# Substitutions in a nanobody directed at a Rathayibacter DUF222 protein

The target was a DUF222 domain-containing protein from Rathayibacter.

Target sequence: MGTIDACRLLADRVEALAASDPPPRALIRAVARDIAGIRGGFLGPLDLLSGGRNRIRGRGFAEPYDDDTRGQARHFAGVAGATLHLGGPLAHLLLRTVGGDAAGSADDRLTRRAVEWSRLLRRGRLPVGDAGEWIRREICDCG

Starting nanobody, numbered sequentially along the chain: QVQLQESGGGLVQAGGSLRLSCAASGNDISNDTVGWYRQAPGKEREFVAAINDRDNTLYADSVKGRFTISRDNAKNTVYLQMNSLKPEDTAVYYCASAESEYWGQGTQVTVSS

Predicted starting complex, target first:
């Protein structure tokens, strides 16, 4: 009570998007669009480079990932979306996202977890039905 | 209302250069991400280049090394310097903002052999 729990909202939205049991890449794309406003199609590069829109503004991230910006849900979702383009024309955008964060910063740590989350889903090691719970357990500030 | 106006197109010989301008009004490009797209006759609109508020850039592979995107915040304008132009670069060029869903008329670039 008292503060908006953006991390729980992120996890709840991921769980809702996963309810239809979509393929992993489709879930990740939907999360990027719904949470960070990253459009599909030819506008995707522009949106990814912009960093997206902060649609779930707030706190609730565990201390290693909290940086007081209230934009960590957008950061997580945007990085996850960018991972879909590894090996393509947007690969350097992902590298700039990682390389642009100060080493050891909250953004740097959250970026690494978002890449991990995406990888686990895409490789079948994290079922899409568990995608939201993973975020609650691994990223959010659980009381 | 964000308004973007493209200019600087024209007819140029292969190997030549042009500089396109995207003058913005109704927004401050220092806080925006602006990019260039192009559309050749009978083809889909394709991404060319973009620059964000931190001057990070992104280029399509087909133009990398030949085109340079830049911005001038004082003039509220984004530029596309196009060098080593090829006939394949012939298209109408459009600028776009991450905050806008509308396209203007664009500026025609024609590269002759």
């Amino acid at each position: 009570m008292g503060t908006i729990d953006a991390c729980r909202l992120l996890a709840d939205r991921v769980e809702a998007l996963a309810a239809s049991d979509p393929p992993p890449r489709a879930l990740i794309r939907a999360v990027a669009r719904d949470i960070a406003g990253i459009r599909g199609g030819f506008l995707g590069p522009l949106d990814l480079l912009s960093g997206g829109r902060n649609r779930i503004r707030g706190r609730g991230f565990a201390e290693p990932y909290d940086d007081d910006t209230r934009g960590q849900a957008r950061h997580f979702a945007g990085v996850a979306g960018a991972t879909l383009h590894l090996g393509g024309p947007l690969a350097h955008l992902l590298l700039r996202t990682v390389g642009g964060d100060a080493a050891g910063s909250a953004d740097d740590r959250l970026t690494r977890r978002a890449v991990e989350w995406s990888r686990l889903l895409r490789r079948g090691r994290l079922p899409v039905g568990d995608a939201g719970e993973w975020i609650r357990r691994e990223i959010c500030d659980c009381g | 209302q964000v308004q973007l106006q493209e200019s600087g197109g024209g007819l140029v010989q292969a190997g030549g250069s042009l500089r396109l301008s995207c003058a913005a009004s109704g927004n401050d490009i220092s806080n925006d991400t602006v990019g260039w797209y192009r559309q050749a006759p009978g083809k889909e609109r394709e991404f060319v280049a973009a620059i964000n508020d931190r001057d990070n850039t992104l280029y399509a592979d087909s133009v990398k090394g030949r085109f340079t995107i830049s911005r001038d915040n004082a003039k509220n304008t984004v530029y596309l310097q196009m060098n080593s132009l090829k006939p394949e670069d012939t298209a109408v060029y459009y600028c776009a903002s991450a905050e806008s869903e509308y396209w203007g008329q664009g500026t025609q670039v024609t590269v002759s052999s």

Every structure and binding outcome described here came from computation rather than experiment.

## Trial 1: L58I + E101Y

In the starting nanobody, the first parent sequence, CDR2 residue L58 rested against target P45 and L90, while CDR3 residue E101 grazed target R39. The L58I + E101Y variant's affinity was estimated to be lower than the parent's. No reliable binding pose emerged, leaving the cause unclear.

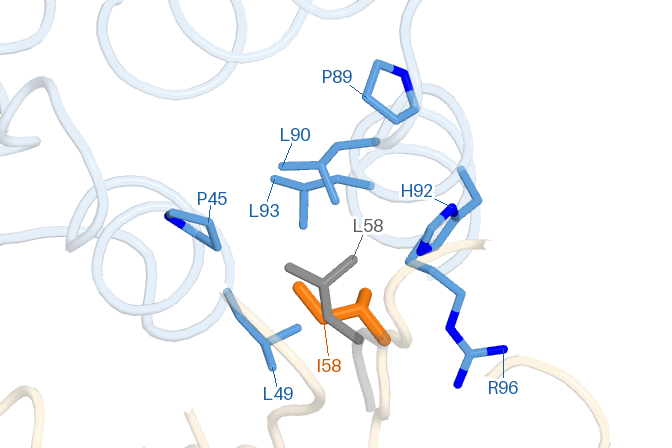
L58I is shown with the old side chain in gray, the new one in orange and target residues, including P45 and L90, in blue. In every panel, a dashed line is a polar contact in that particular model; a bond that most other predictions lack is treated as absent in the text.

## Trial 2: A50I + L58Y

Binder A50, in CDR2, lightly touched target L46 and L49, and binder L58 lay against target P45 and L90. The binder bearing A50I + L58Y was predicted to underperform the parent sequence. It could not be placed confidently, perhaps because two larger side chains crowded the target's helices.

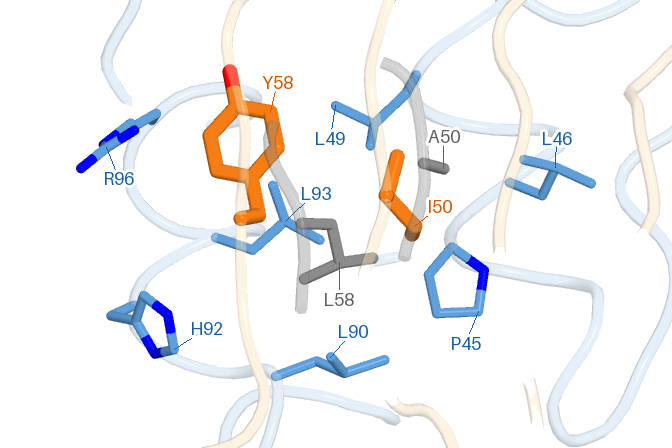
A50I + L58Y is shown near target P45, L46, L49 and L90.

## Trial 3: T33V + G35E

In CDR1, T33 contacted target L49 and S50, and G35 just reached target L46. Against the target, the T33V + G35E variant was predicted to perform worse than the parent sequence. Its pose was uncertain. A charge beside leucine may have been unfavorable, as may the loss of threonine's hydroxyl.

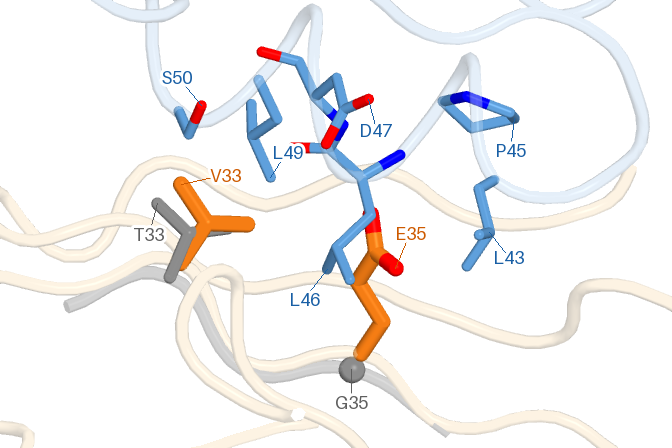
T33V + G35E is overlaid on the parent's pose near target L46, L49 and S50.

## Trial 4: L58A + A96L

Binder L58 leaned on target P45 and L90, whereas A96, in CDR3, scarcely reached target L46. The L58A + A96L variant's affinity was estimated to be far higher than the parent's, and it became the parent sequence.

The pose shifted, with binder L96 nestled against target F42, L43 and L46, and binder A58 against target L49. Binder F47 gained target L90, and binder E101 contacted target L43 and formed a salt bridge with target R39. Binder T33 and W103 lost their packing against target S50 and L43, respectively. Leucine probably filled a hydrophobic gap while the smaller alanine let the binder settle, although neither substitution was tested alone.

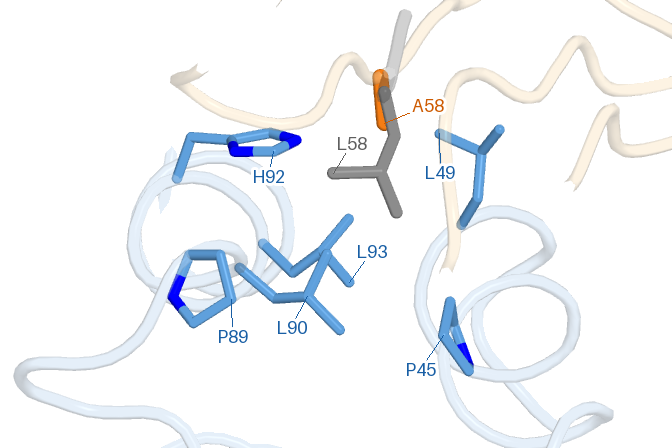
L58A is shown near target P45, L49, L90 and L93.

## Trial 5: N52M + N56R

In CDR2, N52 lay against target L49 and hydrogen-bonded to its backbone, while N56 brushed target L49 and R96. The binder bearing N52M + N56R was predicted to outperform the parent sequence and replaced it.

Binder M52 kept the packing without the hydrogen bond, and R56 only grazed target L49 and S50. Framework residue F47 exchanged target P45 for L46 and L49. A better hydrophobic fit around these leucines may explain the gain.

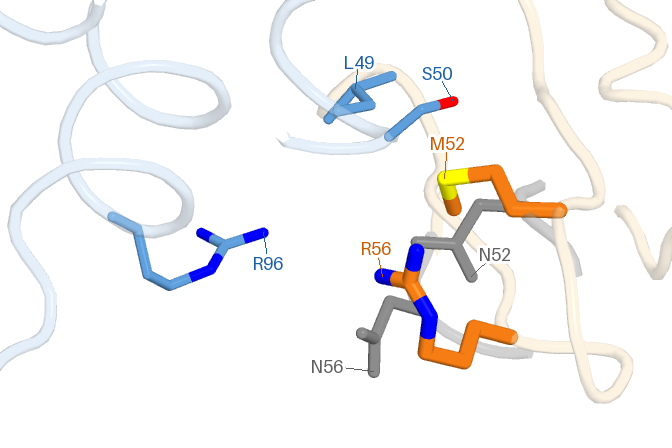
N52M + N56R is shown with target L49, S50 and R96.

## Trial 6: A50N + Y59D

Binder A50 made slight contact with target L46 and L49, as did CDR2 residue Y59 with target L93. Against the target, the A50N + Y59D variant was predicted to perform far worse than the parent sequence. No dependable pose was found. Placing an amide and a carboxylate near leucines plausibly cost them hydration without supplying polar partners.

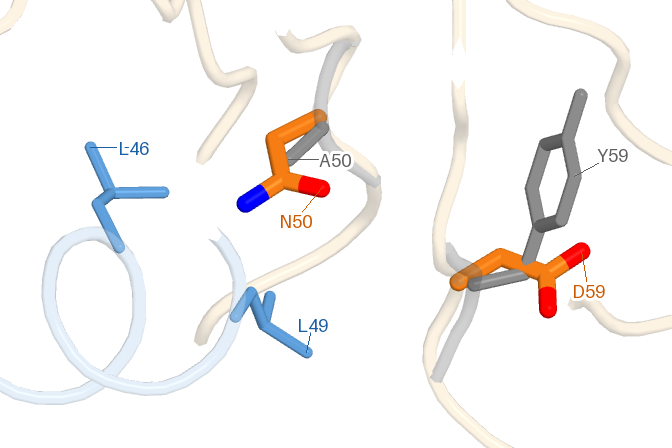
A50N + Y59D is overlaid on the parent's pose beside target L46 and L49.

## Trial 7: Y59F + E101G

Binder Y59 skimmed target L93, while binder E101 formed a salt bridge with target R39 and rested on target L43. The Y59F + E101G variant's affinity was estimated to be higher than the parent's, making it the new parent sequence.

Binder F59 still skimmed target L93, and G101 lost the salt bridge and hardly touched target L43. These contacts did not explain the improvement, but the salt bridge appeared dispensable.

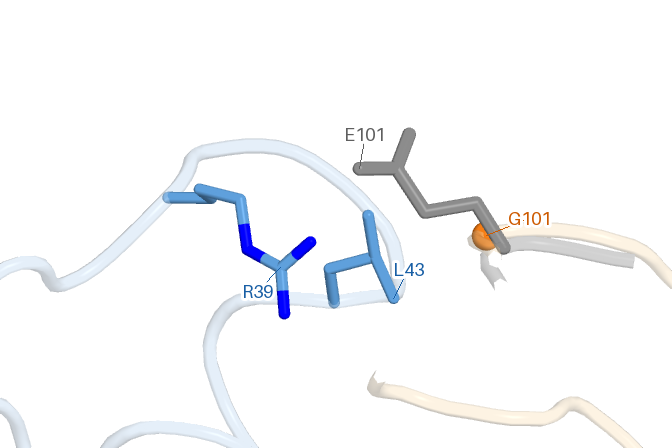
E101G is shown with target R39 and L43.

## Trial 8: M52N + R56N

Binder M52 lay against target L49, and in the current parent's model binder R56 hydrogen-bonded to that residue's backbone. The binder bearing the reversions M52N + R56N was predicted to underperform the parent sequence.

Binder N52 recovered its hydrogen bond, but N56 only brushed target L49. Binder T33 gained target L49, binder F47 moved from target L46 and L49 back to P45, and framework Y37 lost target L46. As in trial 5, the methionine and arginine pair seemed to support framework packing against the leucines.

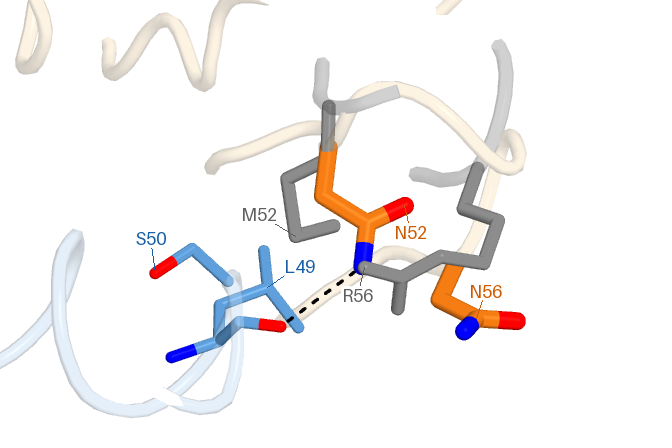
M52N + R56N is shown with target L49 and S50.

## Trial 9: F59I + L96F

Binder F59 grazed target L93, and binder L96 fitted against target F42, L43 and L46. Against the target, the F59I + L96F variant was predicted to perform far worse than the parent sequence. It had no convincing pose. Both replacements were hydrophobic, so shape was the likelier problem, possibly a rigid ring too large for position 96.

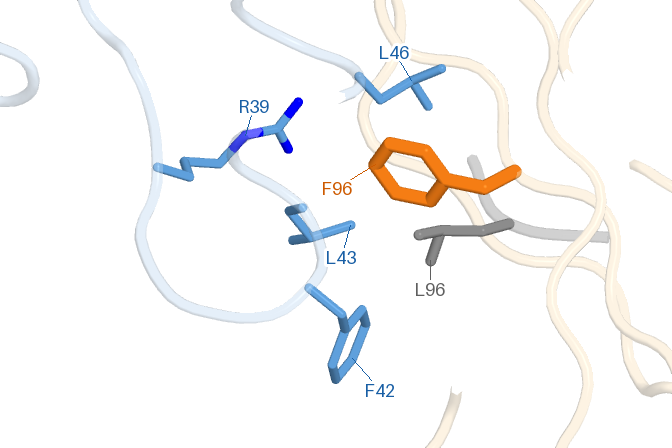
L96F is shown with target R39, F42, L43 and L46.

## Trial 10: G35R + L96R

Binder G35 lightly touched target L46, which binder L96 engaged along with target F42 and L43. The G35R + L96R variant's affinity was estimated to be far lower than that of the parent sequence. The complex could not be modelled confidently. Two long, charged side chains probably suited this nonpolar patch poorly.

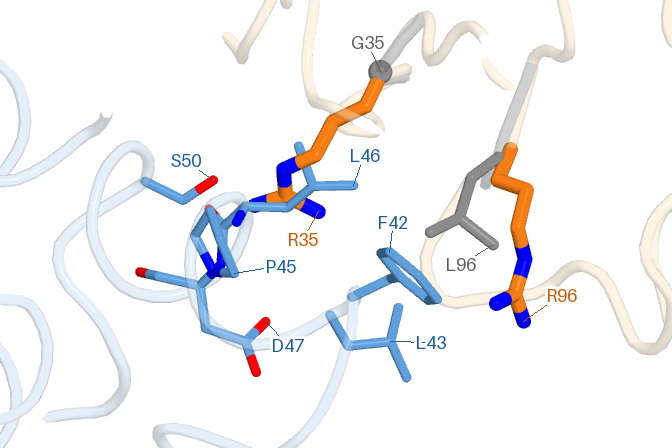
G35R + L96R is overlaid on the parent's pose near target F42, L43 and L46.

## Trial 11: A50R + L96T

Binder A50 brushed target L46 and L49, while binder L96 covered target F42, L43 and L46. The binder bearing A50R + L96T was predicted to underperform the parent sequence by a wide margin. Its placement was unresolved. Arginine may have crowded the leucines, and the shorter, more polar threonine may have left the patch underfilled.

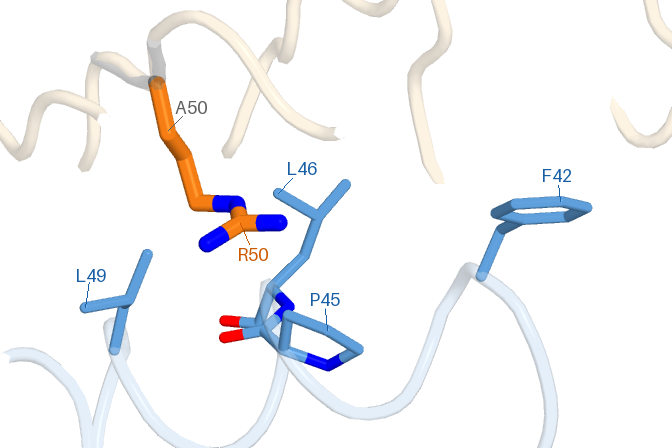
A50R is overlaid on the parent's pose near target F42, P45, L46 and L49.

## Trial 12: S97R + A98V

In CDR3, S97 just reached target R39's neighbor on the surface, L43, while A98 contacted target L46 and used its backbone to hydrogen-bond to R39. Against the target, the S97R + A98V variant was predicted to perform far worse than the parent sequence. No trustworthy pose resulted. Added bulk may have disturbed the loop's close approach.

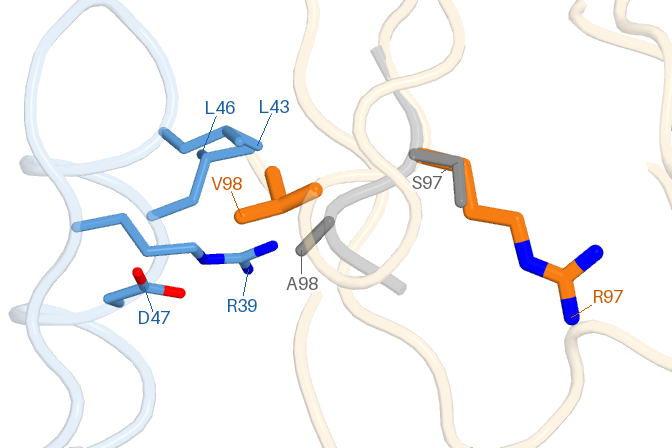
S97R + A98V is overlaid on the parent's pose near target R39, L43 and L46.

## Trial 13: F59Y + S97I

Binder F59 and S97 made only glancing contact with target L93 and L43, respectively. The F59Y + S97I variant's affinity was estimated to be far lower than that of the parent sequence.

Binder Y59 kept its light contact, and I97 had no consistent partner, differences too small to explain the loss. Because earlier parents had tolerated Y59, isoleucine was the likelier cause, perhaps through an altered CDR3 conformation.

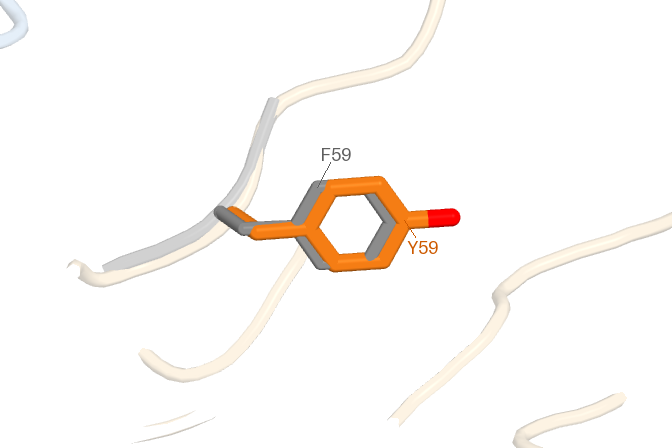
F59Y is shown with no target residue close enough to be drawn.

## Trial 14: M52A + L96A

Binder M52 rested on target L49, and binder L96 on target F42, L43 and L46. The binder bearing M52A + L96A was predicted to fall far short of the parent sequence.

Binder A52 still contacted target L49, but A96 scarcely reached target L43 and L46. Although binder W103 regained target L43, binder F47 lost target L46 and L49, and binder A58 lost target L93. Reduced hydrophobic packing probably accounted for the decline.

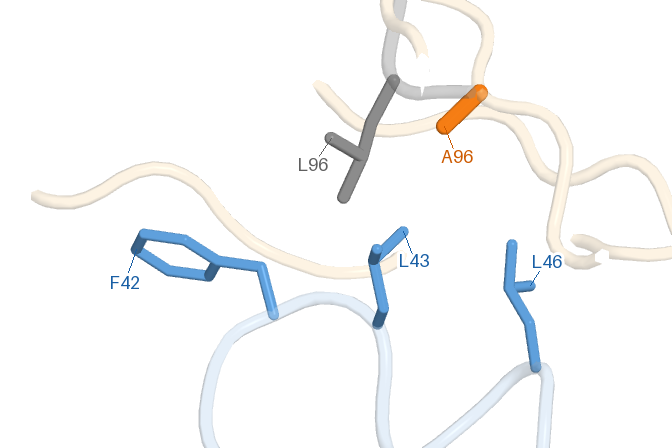
L96A is shown with target F42, L43 and L46.

## Trial 15: A98D + G101R

Binder A98 lay against target L46 with its backbone hydrogen-bonded to target R39, and binder G101 grazed target L43. Against the target, the A98D + G101R variant was predicted to perform far worse than the parent sequence.

The nanobody adopted a different pose, in which the backbone of D98 hydrogen-bonded to target R70 and that of R101 to the backbone of target G2. Charge beside target L46 may have disfavored the original arrangement.

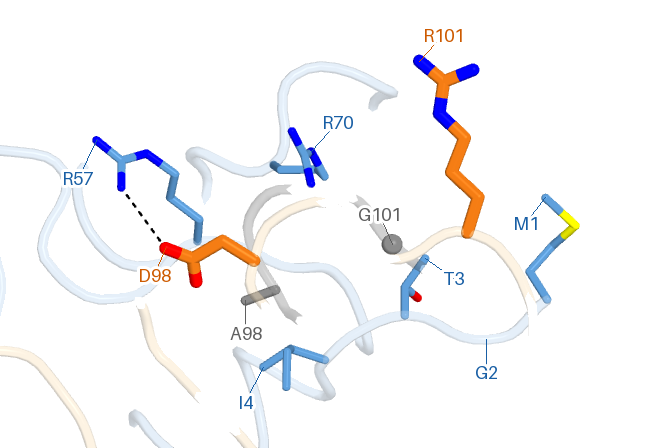
A98D + G101R is shown near target G2, R57 and R70, with the parent overlaid on the new pose.

## Trial 16: M52L + L96A

Binder M52 contacted target L49, while binder L96 spanned target F42, L43 and L46. The M52L + L96A variant's affinity was estimated to be far lower than that of the parent sequence.

Binder L52 preserved the contact with target L49, but A96 again only brushed target L43 and L46. Binder W103 gained target L43, and binder F47 lost target L46. A large loss with either alanine or leucine at position 52 pointed to the shared L96A as the probable cause.

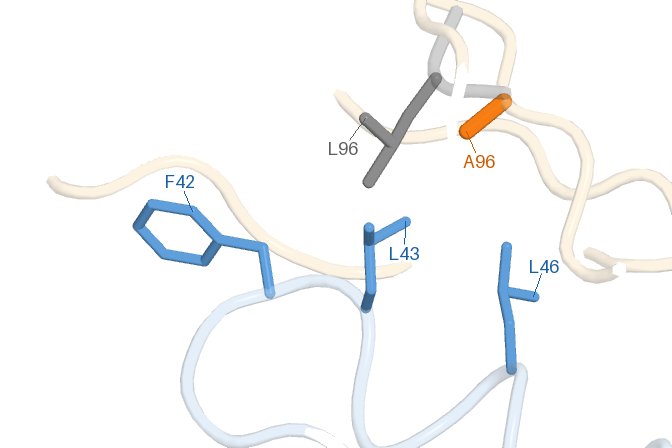
L96A is shown beside target F42, L43 and L46.

## The design with N52M + N56R + L58A + Y59F + A96L + E101G

The best design arose in trial 7, retained the substitutions of trials 4 and 5, and was predicted to bind far better than the starting nanobody, with a confidently modelled interface.

Final sequence: QVQLQESGGGLVQAGGSLRLSCAASGNDISNDTVGWYRQAPGKEREFVAAIMDRDRTAFADSVKGRFTISRDNAKNTVYLQMNSLKPEDTAVYYCLSAESGYWGQGTQVTVSS

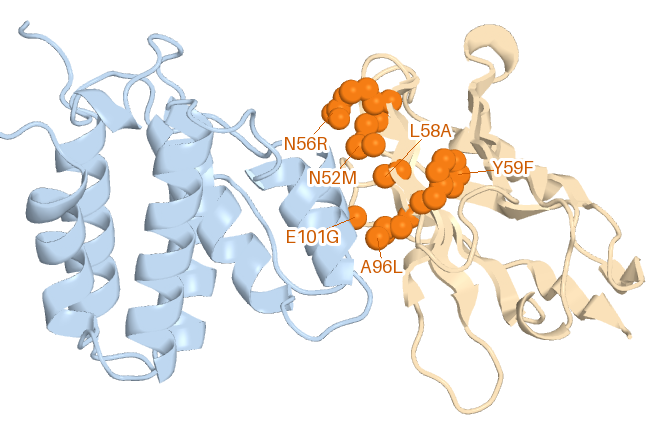
The final complex is shown with the target in pale blue, the binder in pale orange and side chains that differ from the start as orange spheres.

The predictions favored close hydrophobic coverage of the target's loop residue F42 and helical leucines 43, 46, 49, 90 and 93. Because substitutions came in pairs, preferences at single positions remained inferences. The clearest was for leucine at binder position 96, facing target F42, L43 and L46. Variants with alanine, threonine, phenylalanine or arginine there all fared far worse.

The binder's framework also carried much of the interface: aromatic F47 covered four target leucines, and Y37, R45 and W103 gathered around target F42. Near target L49, the predictions favored binder M52 and R56 together with a small A58. Hydrogen bonds linked binder T33 to target S50, binder Y37 and R56 to the backbones of target F42 and L49, and the backbone of binder A98 to target R39.

Elsewhere in the binder, the predictions favored F59 paired with G101, even at the cost of a salt bridge. They also favored keeping positions 35, 50, 97 and 98 small, avoiding added bulk or charge where these residues approached the target's leucines.